The starting design is a 67-residue minibinder that lays two helices against a carboxypeptidase-like regulatory domain-containing protein from Flavobacteriales. All structures and effects described here are computational predictions, and none has been confirmed by experiment.

Target sequence: MIKNLNILIFTFLISTCLYPNGIVSGTVIDCKTNLPIPGAEIIINKSQLNQKLKLTDFDGYFELDISDDTKEIFIRYPKYKEIKINISDSKNLGEIILFKRGCKNR

Starting design: SLEEKILELAQEISEKFAKAVRILIEKHKNGSLKDLIEDIEDAAEHFGRYFVLMLKIILEEYEEENQ

The two are predicted to dock like this:
């Protein structure tokens, strides 16, 4: 009885570990206007030359379906400082502010 | 059709840009007109760039489907 329960719990834990990763999401905001930035480039692997282009949408929003071993992403937009974001336990990154010349306090 | 996709993109961008301009007008209601226009110019550049990027994607997809 007790051994069979432990095997069931272990089997359940293995099954949850085999599920795909969750979705990382966020919204990119302009430090100057405080408006969303559409078309900001999201970079998952800076060394991969054939990476498919991933952009923020009309509302500055993005979603990424990434693997567990992805620990960081980069966000790039012309004339703005590129930012690195560490992926932790939280997959909802919230508002991500991009900075350029003339943005004070950052 | 290709034309329909382009028109839908233009309409959606126009709606989002108008909303952005409304927000900027409120932001600067007690400020200078010069600062308002600078923010509108920045927003227009962002949406204009996005329109061109999305047009390129639409054309690439159309060409792949019609080869």
């Amino acid at each position: 009885m007790i051994k069979n329960l432990n095997i069931l719990i272990f089997t359940f834990l293995i099954s949850t570990c085999l599920y795909p990763n969750g979705i990382v999401s966020g919204t990119v905001i302009d430090c100057k206007t405080n408006l969303p930035i559409p078309g900001a480039e999201i970079i998952i692997n800076k060394s991969q030359l054939n990476q498919k282009l991933k952009l923020t949408d009309f509302d500055g929003y993005f979603e990424l379906d990434i693997s567990d071993d992805t620990k960081e992403i980069f966000i790039r937009y012309p004339k703005y400082k590129e930012i690195k974001i560490n992926i932790s336990d939280s997959k909802n990154l919230g508002e991500i502010i991009l900075f350029k010349r003339g943005c004070k306090n950052r | 059709s290709l034309e329909e996709k382009i028109l839908e993109l233009a309409q959606e961008i126009s709606e989002k840009f108008a909303k952005a301009v409304r927000i900027l007008i409120e932001k600067h209601k007690n400020g200078s007109l010069k600062d308002l226009i600078e923010d509108i110019e920045d927003a227009a550049e962002h949406f204009g760039r996005y329109f061109v990027l999305m047009l390129k994607i639409i054309l690439e997809e159309y060409e792949e489907e019609n080869q």

On the binder's first helix, L9, E12, I13 and K16 gather around target F58, while I23 and L24 rest on target L35. The second helix pairs acidic residues with target lysines, covers the surface around target P38, G39 and Y77, and reaches target L55 on a strand. Each candidate is made from the best design so far, the baseline, and compared with it.

## Candidate 1: L24F

L24F places an aromatic ring on the first helix, where leucine rests against target L35. What it does in the prediction is reduce binding sharply. The binder can no longer be placed with confidence, so no new contacts can be assigned. A rigid, bulky ring may fit poorly into a space that suits leucine.

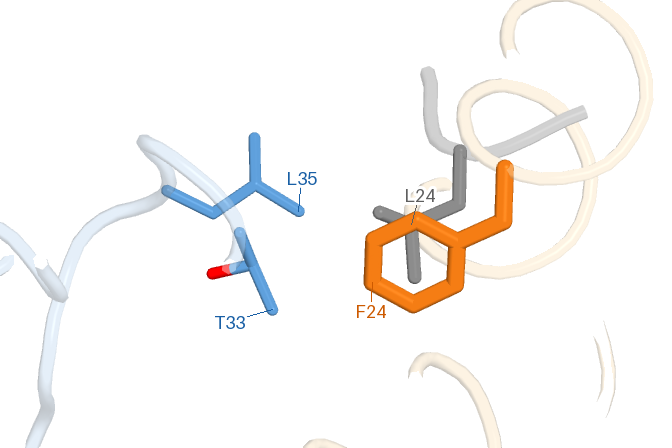
L24F beside target T33 and L35, with the old side chain in gray, the new one in orange and target residues in blue. Here and below, any dashes link polar atoms that lie close in one sampled model; a bond that most other predictions lack is treated as absent in the text.

## Candidate 2: H46K/F47H

H46K/F47H changes neighbors on the second helix: H46 hydrogen-bonds to target Y77 and lies against it and Y80, while F47 covers target P38. As modeled, the pair appears to impair binding severely. No reliable arrangement of the complex emerges. Losing hydrophobic cover over the proline is a plausible cause, but this candidate cannot separate the two substitutions.

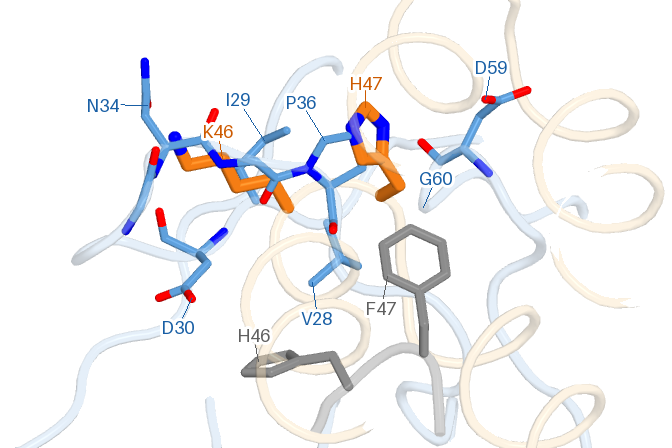
H46K/F47H laid onto the baseline pose, with target residues including D30, T33, L35, P36 and D59.

## Candidate 3: Y50M

Y50M replaces a second-helix tyrosine that lies across target P38, G39, D57 and F58. The predicted outcome is a less stable complex. Methionine reaches the same residues, and binder H46 adds contact with target P38, so the contacts alone do not explain the loss.

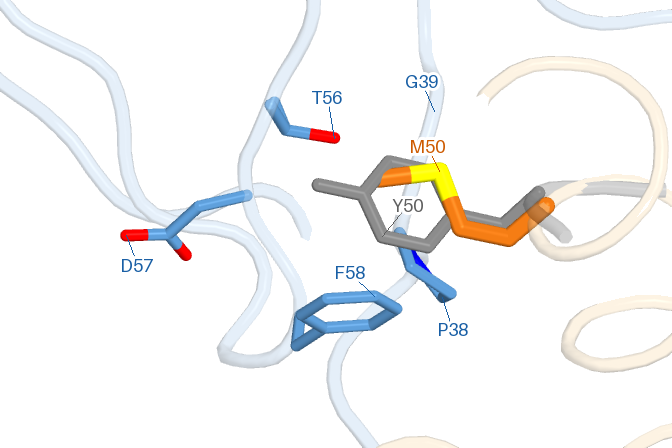
Y50M with target P38, G39, T56, D57 and F58.

## Candidate 4: R49Q

R49Q shortens and neutralizes a second-helix arginine that hydrogen-bonds to the backbone of target G39 and runs along target Y77 and P78. Relative to the baseline, computed binding deteriorates greatly. Glutamine forms a hydrogen bond to target Y77 but retains neither the backbone bond nor the packing. The site probably depends on arginine's combination of reach and a broad, hydrogen-donating tip.

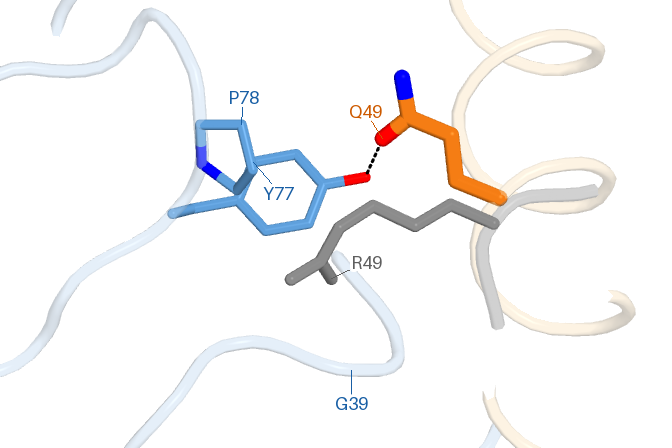
R49Q with target G39, Y77 and P78.

## Candidate 5: L53V

L53V trims the second-helix leucine that meets target L55. For this substitution, predicted binding is lower. Valine only grazes target L55, which suggests that a side chain branching so close to the backbone is too short to span the gap. Valine is also generally less favorable in a helix.

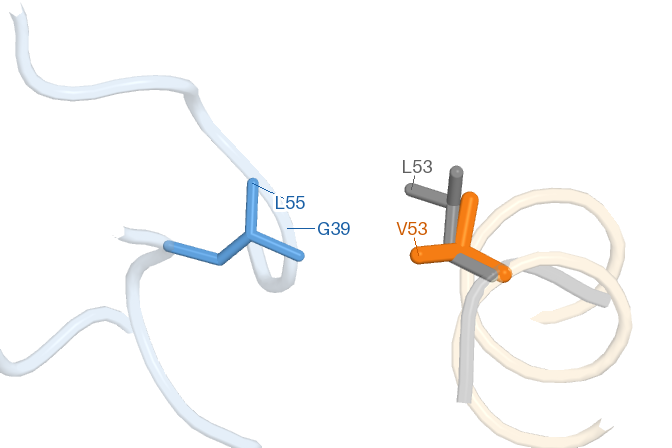
L53V with target G39 and L55.

## Candidate 6: E12F/R49W

E12F/R49W adds an aromatic residue to each helix, replacing the glutamate beside target F58 and the arginine that engages target G39, Y77 and P78. In this binder, the pair greatly reduces expected binding. The complex has no dependable pose. Tryptophan is unlikely to reproduce arginine's hydrogen-bonding geometry, although E12F may share responsibility.

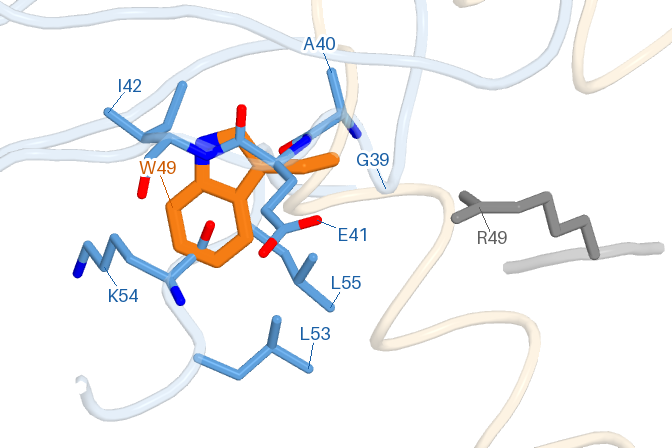
R49W laid onto the baseline pose, with target residues including G39, A40, E41 and L55.

## Candidate 7: L9E/L24H

L9E/L24H exchanges two first-helix leucines, L9 against target F58 and L24 against target L35. Its modeled effect is to cut binding drastically. The binder's position becomes too uncertain for contacts to be read. Polar groups probably pay for shedding water beside these hydrophobic partners, but the cost cannot be divided between the substitutions.

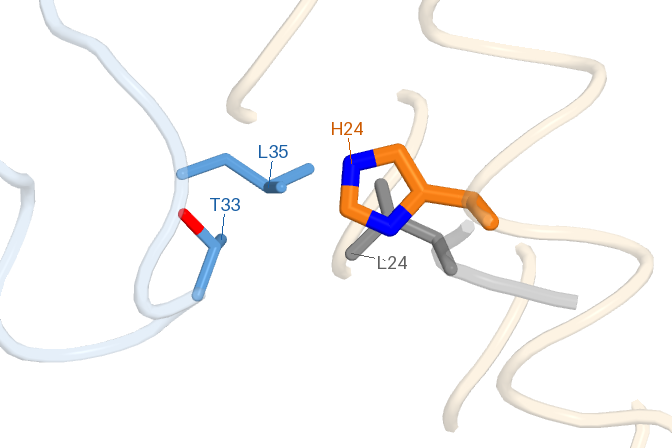
L24H with target T33 and L35.

## Candidate 8: E12M/L53M

E12M/L53M introduces methionine where binder E12 touches target F58 and where binder L53 touches target L55. When modeled, the combination appears to impair binding, and the starting design remains the baseline. Both methionines keep their predecessors' partners, so the contacts offer no explanation. The cost of ordering a flexible chain in place of leucine is one possibility.

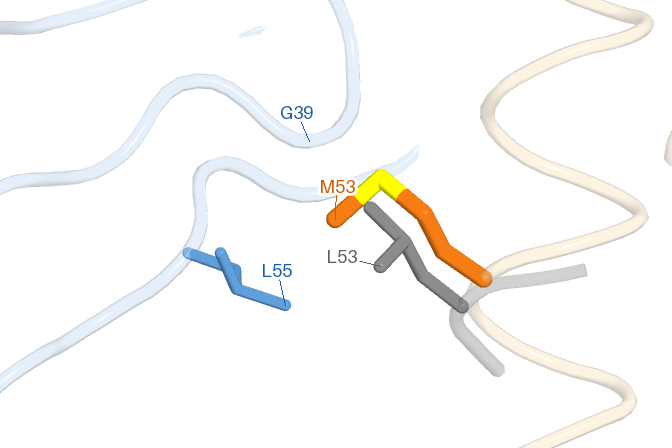
L53M with target G39 and L55.

## Candidate 9: H46K/V52K

H46K/V52K puts two lysines on the second helix. Binder H46 sits against target Y77 and Y80, hydrogen-bonding to the former, whereas V52 has no consistent target contact. The computed outcome is a more stable complex, and both substitutions enter the baseline.

Binder K46 forms a salt bridge with target D30, hydrogen-bonds to target Y80 and lies along target I37, Y77 and Y80. Lysine seems suited here because its hydrocarbon stem can pack while its amine reaches the acid, despite the like charge of target K100 nearby. Binder K52 still has no steady partner, so the contacts point to H46K, though its effect is not isolated. Its presence here also casts suspicion on F47H in candidate 2.

Elsewhere, binder L24 gains target T33, binder F47 gains target F58, and binder R49 pairs with target E41. The salt bridges from binder D42 to target K32 and from binder E45 to target K79 disappear.

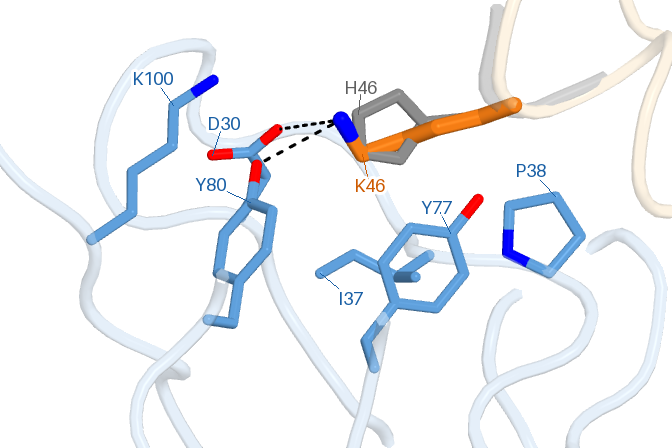
H46K with target D30, I37, P38, Y77, Y80 and K100.

## Candidate 10: K27N

K27N shortens a first-helix lysine that hydrogen-bonds to the backbone of target K32. Relative to the baseline, predicted binding persists essentially unchanged, and the substitution is not kept. Asparagine makes no lasting target contact, and binder F47 loses target F58, while binder D35 forms a salt bridge with target K32. Either these changes offset one another or the original bond contributes little.

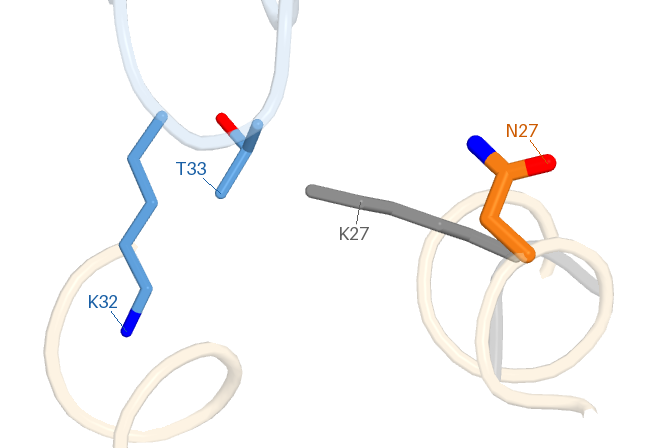
K27N with target K32 and T33.

## Candidate 11: R49K

R49K retains the positive charge of an arginine that now pairs with target E41, besides bonding to the target G39 backbone and lining target Y77 and P78. For this substitution, modeled binding is lower. Lysine merely brushes target Y77, although binder A20 gains contact with target L35. Charge alone therefore seems insufficient, and the shape and hydrogen bonding of the guanidinium group probably matter.

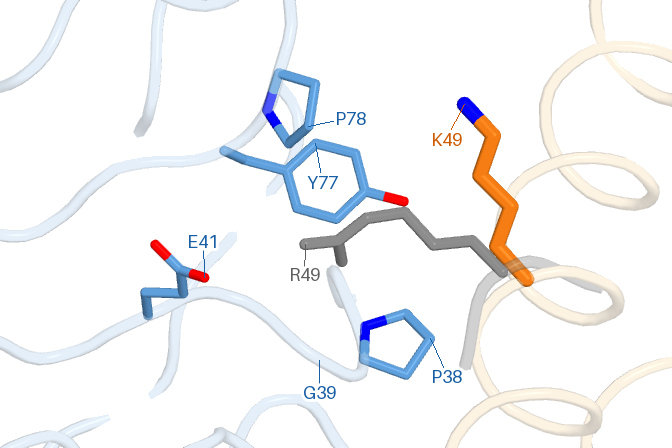
R49K with target P38, G39, E41, Y77 and P78.

## Candidate 12: R49M

R49M offers a long, uncharged side chain in place of the same arginine beside target G39, E41, Y77 and P78. In this binder, it reduces predicted binding, so arginine stays. Methionine holds on only to target P78, while binder A20 meets target L35 and binder E45 regains its salt bridge with target K79. A hydrophobic chain apparently replaces part of arginine's packing but cannot stand in for its polar tip.

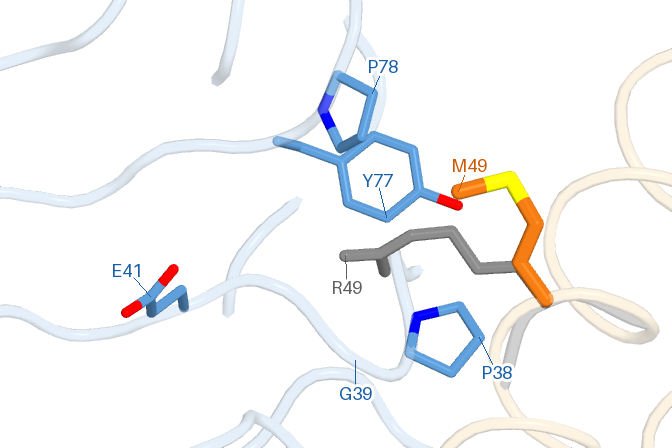
R49M with target P38, G39, E41, Y77 and P78.

## Candidate 13: E38Q

E38Q removes the charge from a second-helix glutamate that lies just within reach of target K32. What it does is leave computed binding about where it was, and the baseline keeps glutamate. Glutamine makes the same glancing contact, suggesting that this charge is too peripheral to matter much.

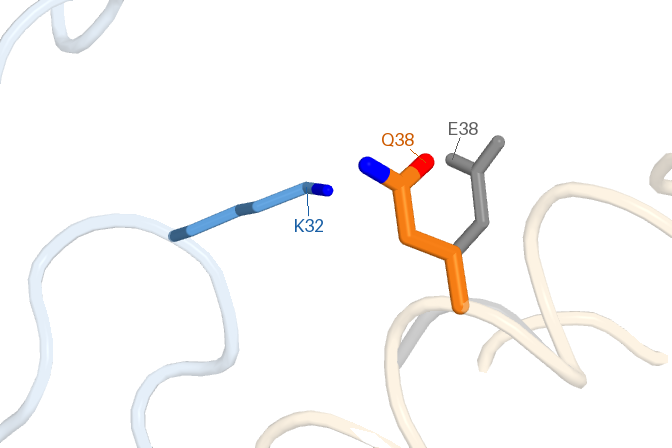
E38Q with target K32.

## Candidate 14: F47Y

F47Y adds a hydroxyl to the second-helix ring that rests on target P38 and F58. As modeled, it appears to enhance binding, and it is carried forward. Tyrosine stays on target P38 and hydrogen-bonds to the backbone of target F58. Binder K46 also reaches target P38, while binder R49 loses its salt bridge with target E41. The likely advantage is that tyrosine satisfies a backbone polar group while preserving aromatic cover over the proline.

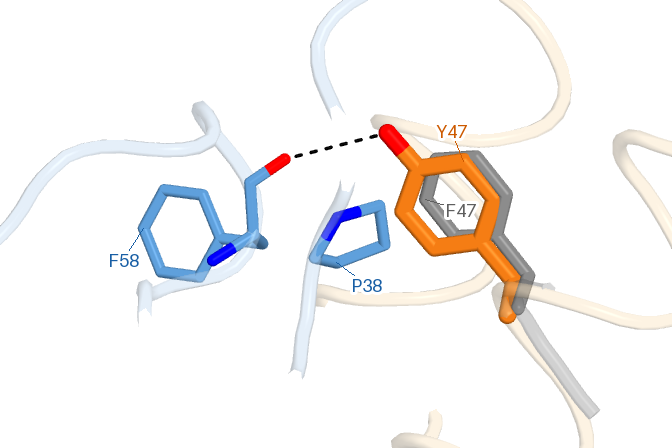
F47Y with target P38 and F58.

## Candidate 15: Y50A

Y50A leaves a methyl group where the second-helix tyrosine spans target P38, G39, D57 and F58. The predicted outcome is a stabilized complex, which becomes the baseline. Alanine still touches target P38 and F58, and its neighbors join the interface: binder F51 meets target F58, and binder M54 meets target D57 and F58.

Removing bulk probably lets the helix settle more closely against the target. This reading also fits Y50M, which gives up the ring but remains large and brings in neither of these neighbors.

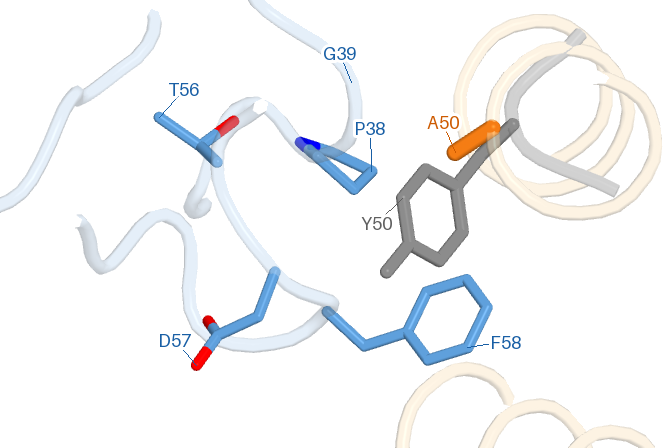
Y50A with target P38, G39, T56, D57 and F58.

## Candidate 16: I13W

I13W enlarges one of the first-helix residues lying against target F58. Relative to the baseline, expected binding holds roughly steady, and isoleucine is retained. Tryptophan contacts the same phenylalanine and finds no further partner, so the position seems to tolerate extra bulk without profiting from it.

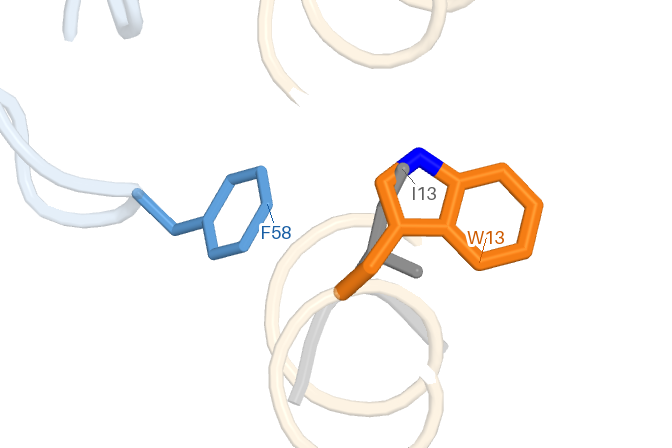
I13W with target F58.

## The resulting design and the target's preferences

The best design overall is candidate 15, which carries H46K/F47Y/Y50A/V52K. It is predicted to bind far better than the starting design, and its interface is modeled with confidence.

Final design: SLEEKILELAQEISEKFAKAVRILIEKHKNGSLKDLIEDIEDAAEKYGRAFKLMLKIILEEYEEENQ

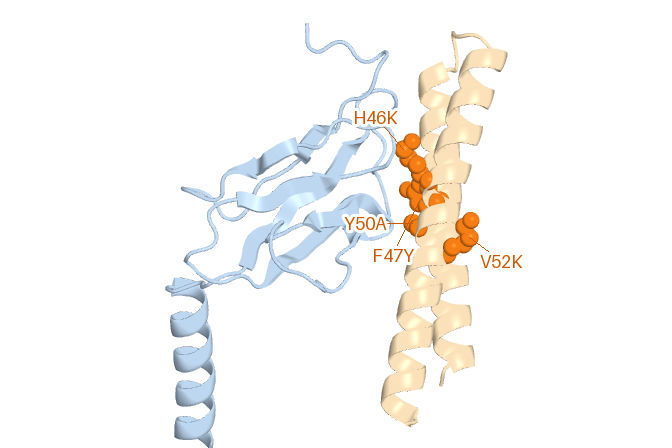
The whole final complex, with the target in pale blue, the binder in pale orange and the side chains of H46K/F47Y/Y50A/V52K as orange spheres.

The predictions favor a binder that encloses target F58 from both helices and fits its second helix closely over target P38. On that helix, they prefer lysine at 46 to reach target D30, although it is tested only alongside other substitutions. They favor tyrosine at 47 and arginine at 49, each combining packing with a hydrogen bond to the target backbone. At 50 they favor alanine, which appears to let binder F51 and M54 engage. Leucine remains the preferred residue among those tried at binder positions 24 and 53, facing target L35 and L55.

The predictions argue against replacing binder R49, even with lysine, and against a large residue at 50, a ring at 24 or a shorter side chain at 53. Glutamate at 9 and histidine at 47 are also suspect, on the weaker evidence of paired substitutions. Binder positions 13, 27 and 38 each accept the one alternative tried, and appear to leave the most room for variation.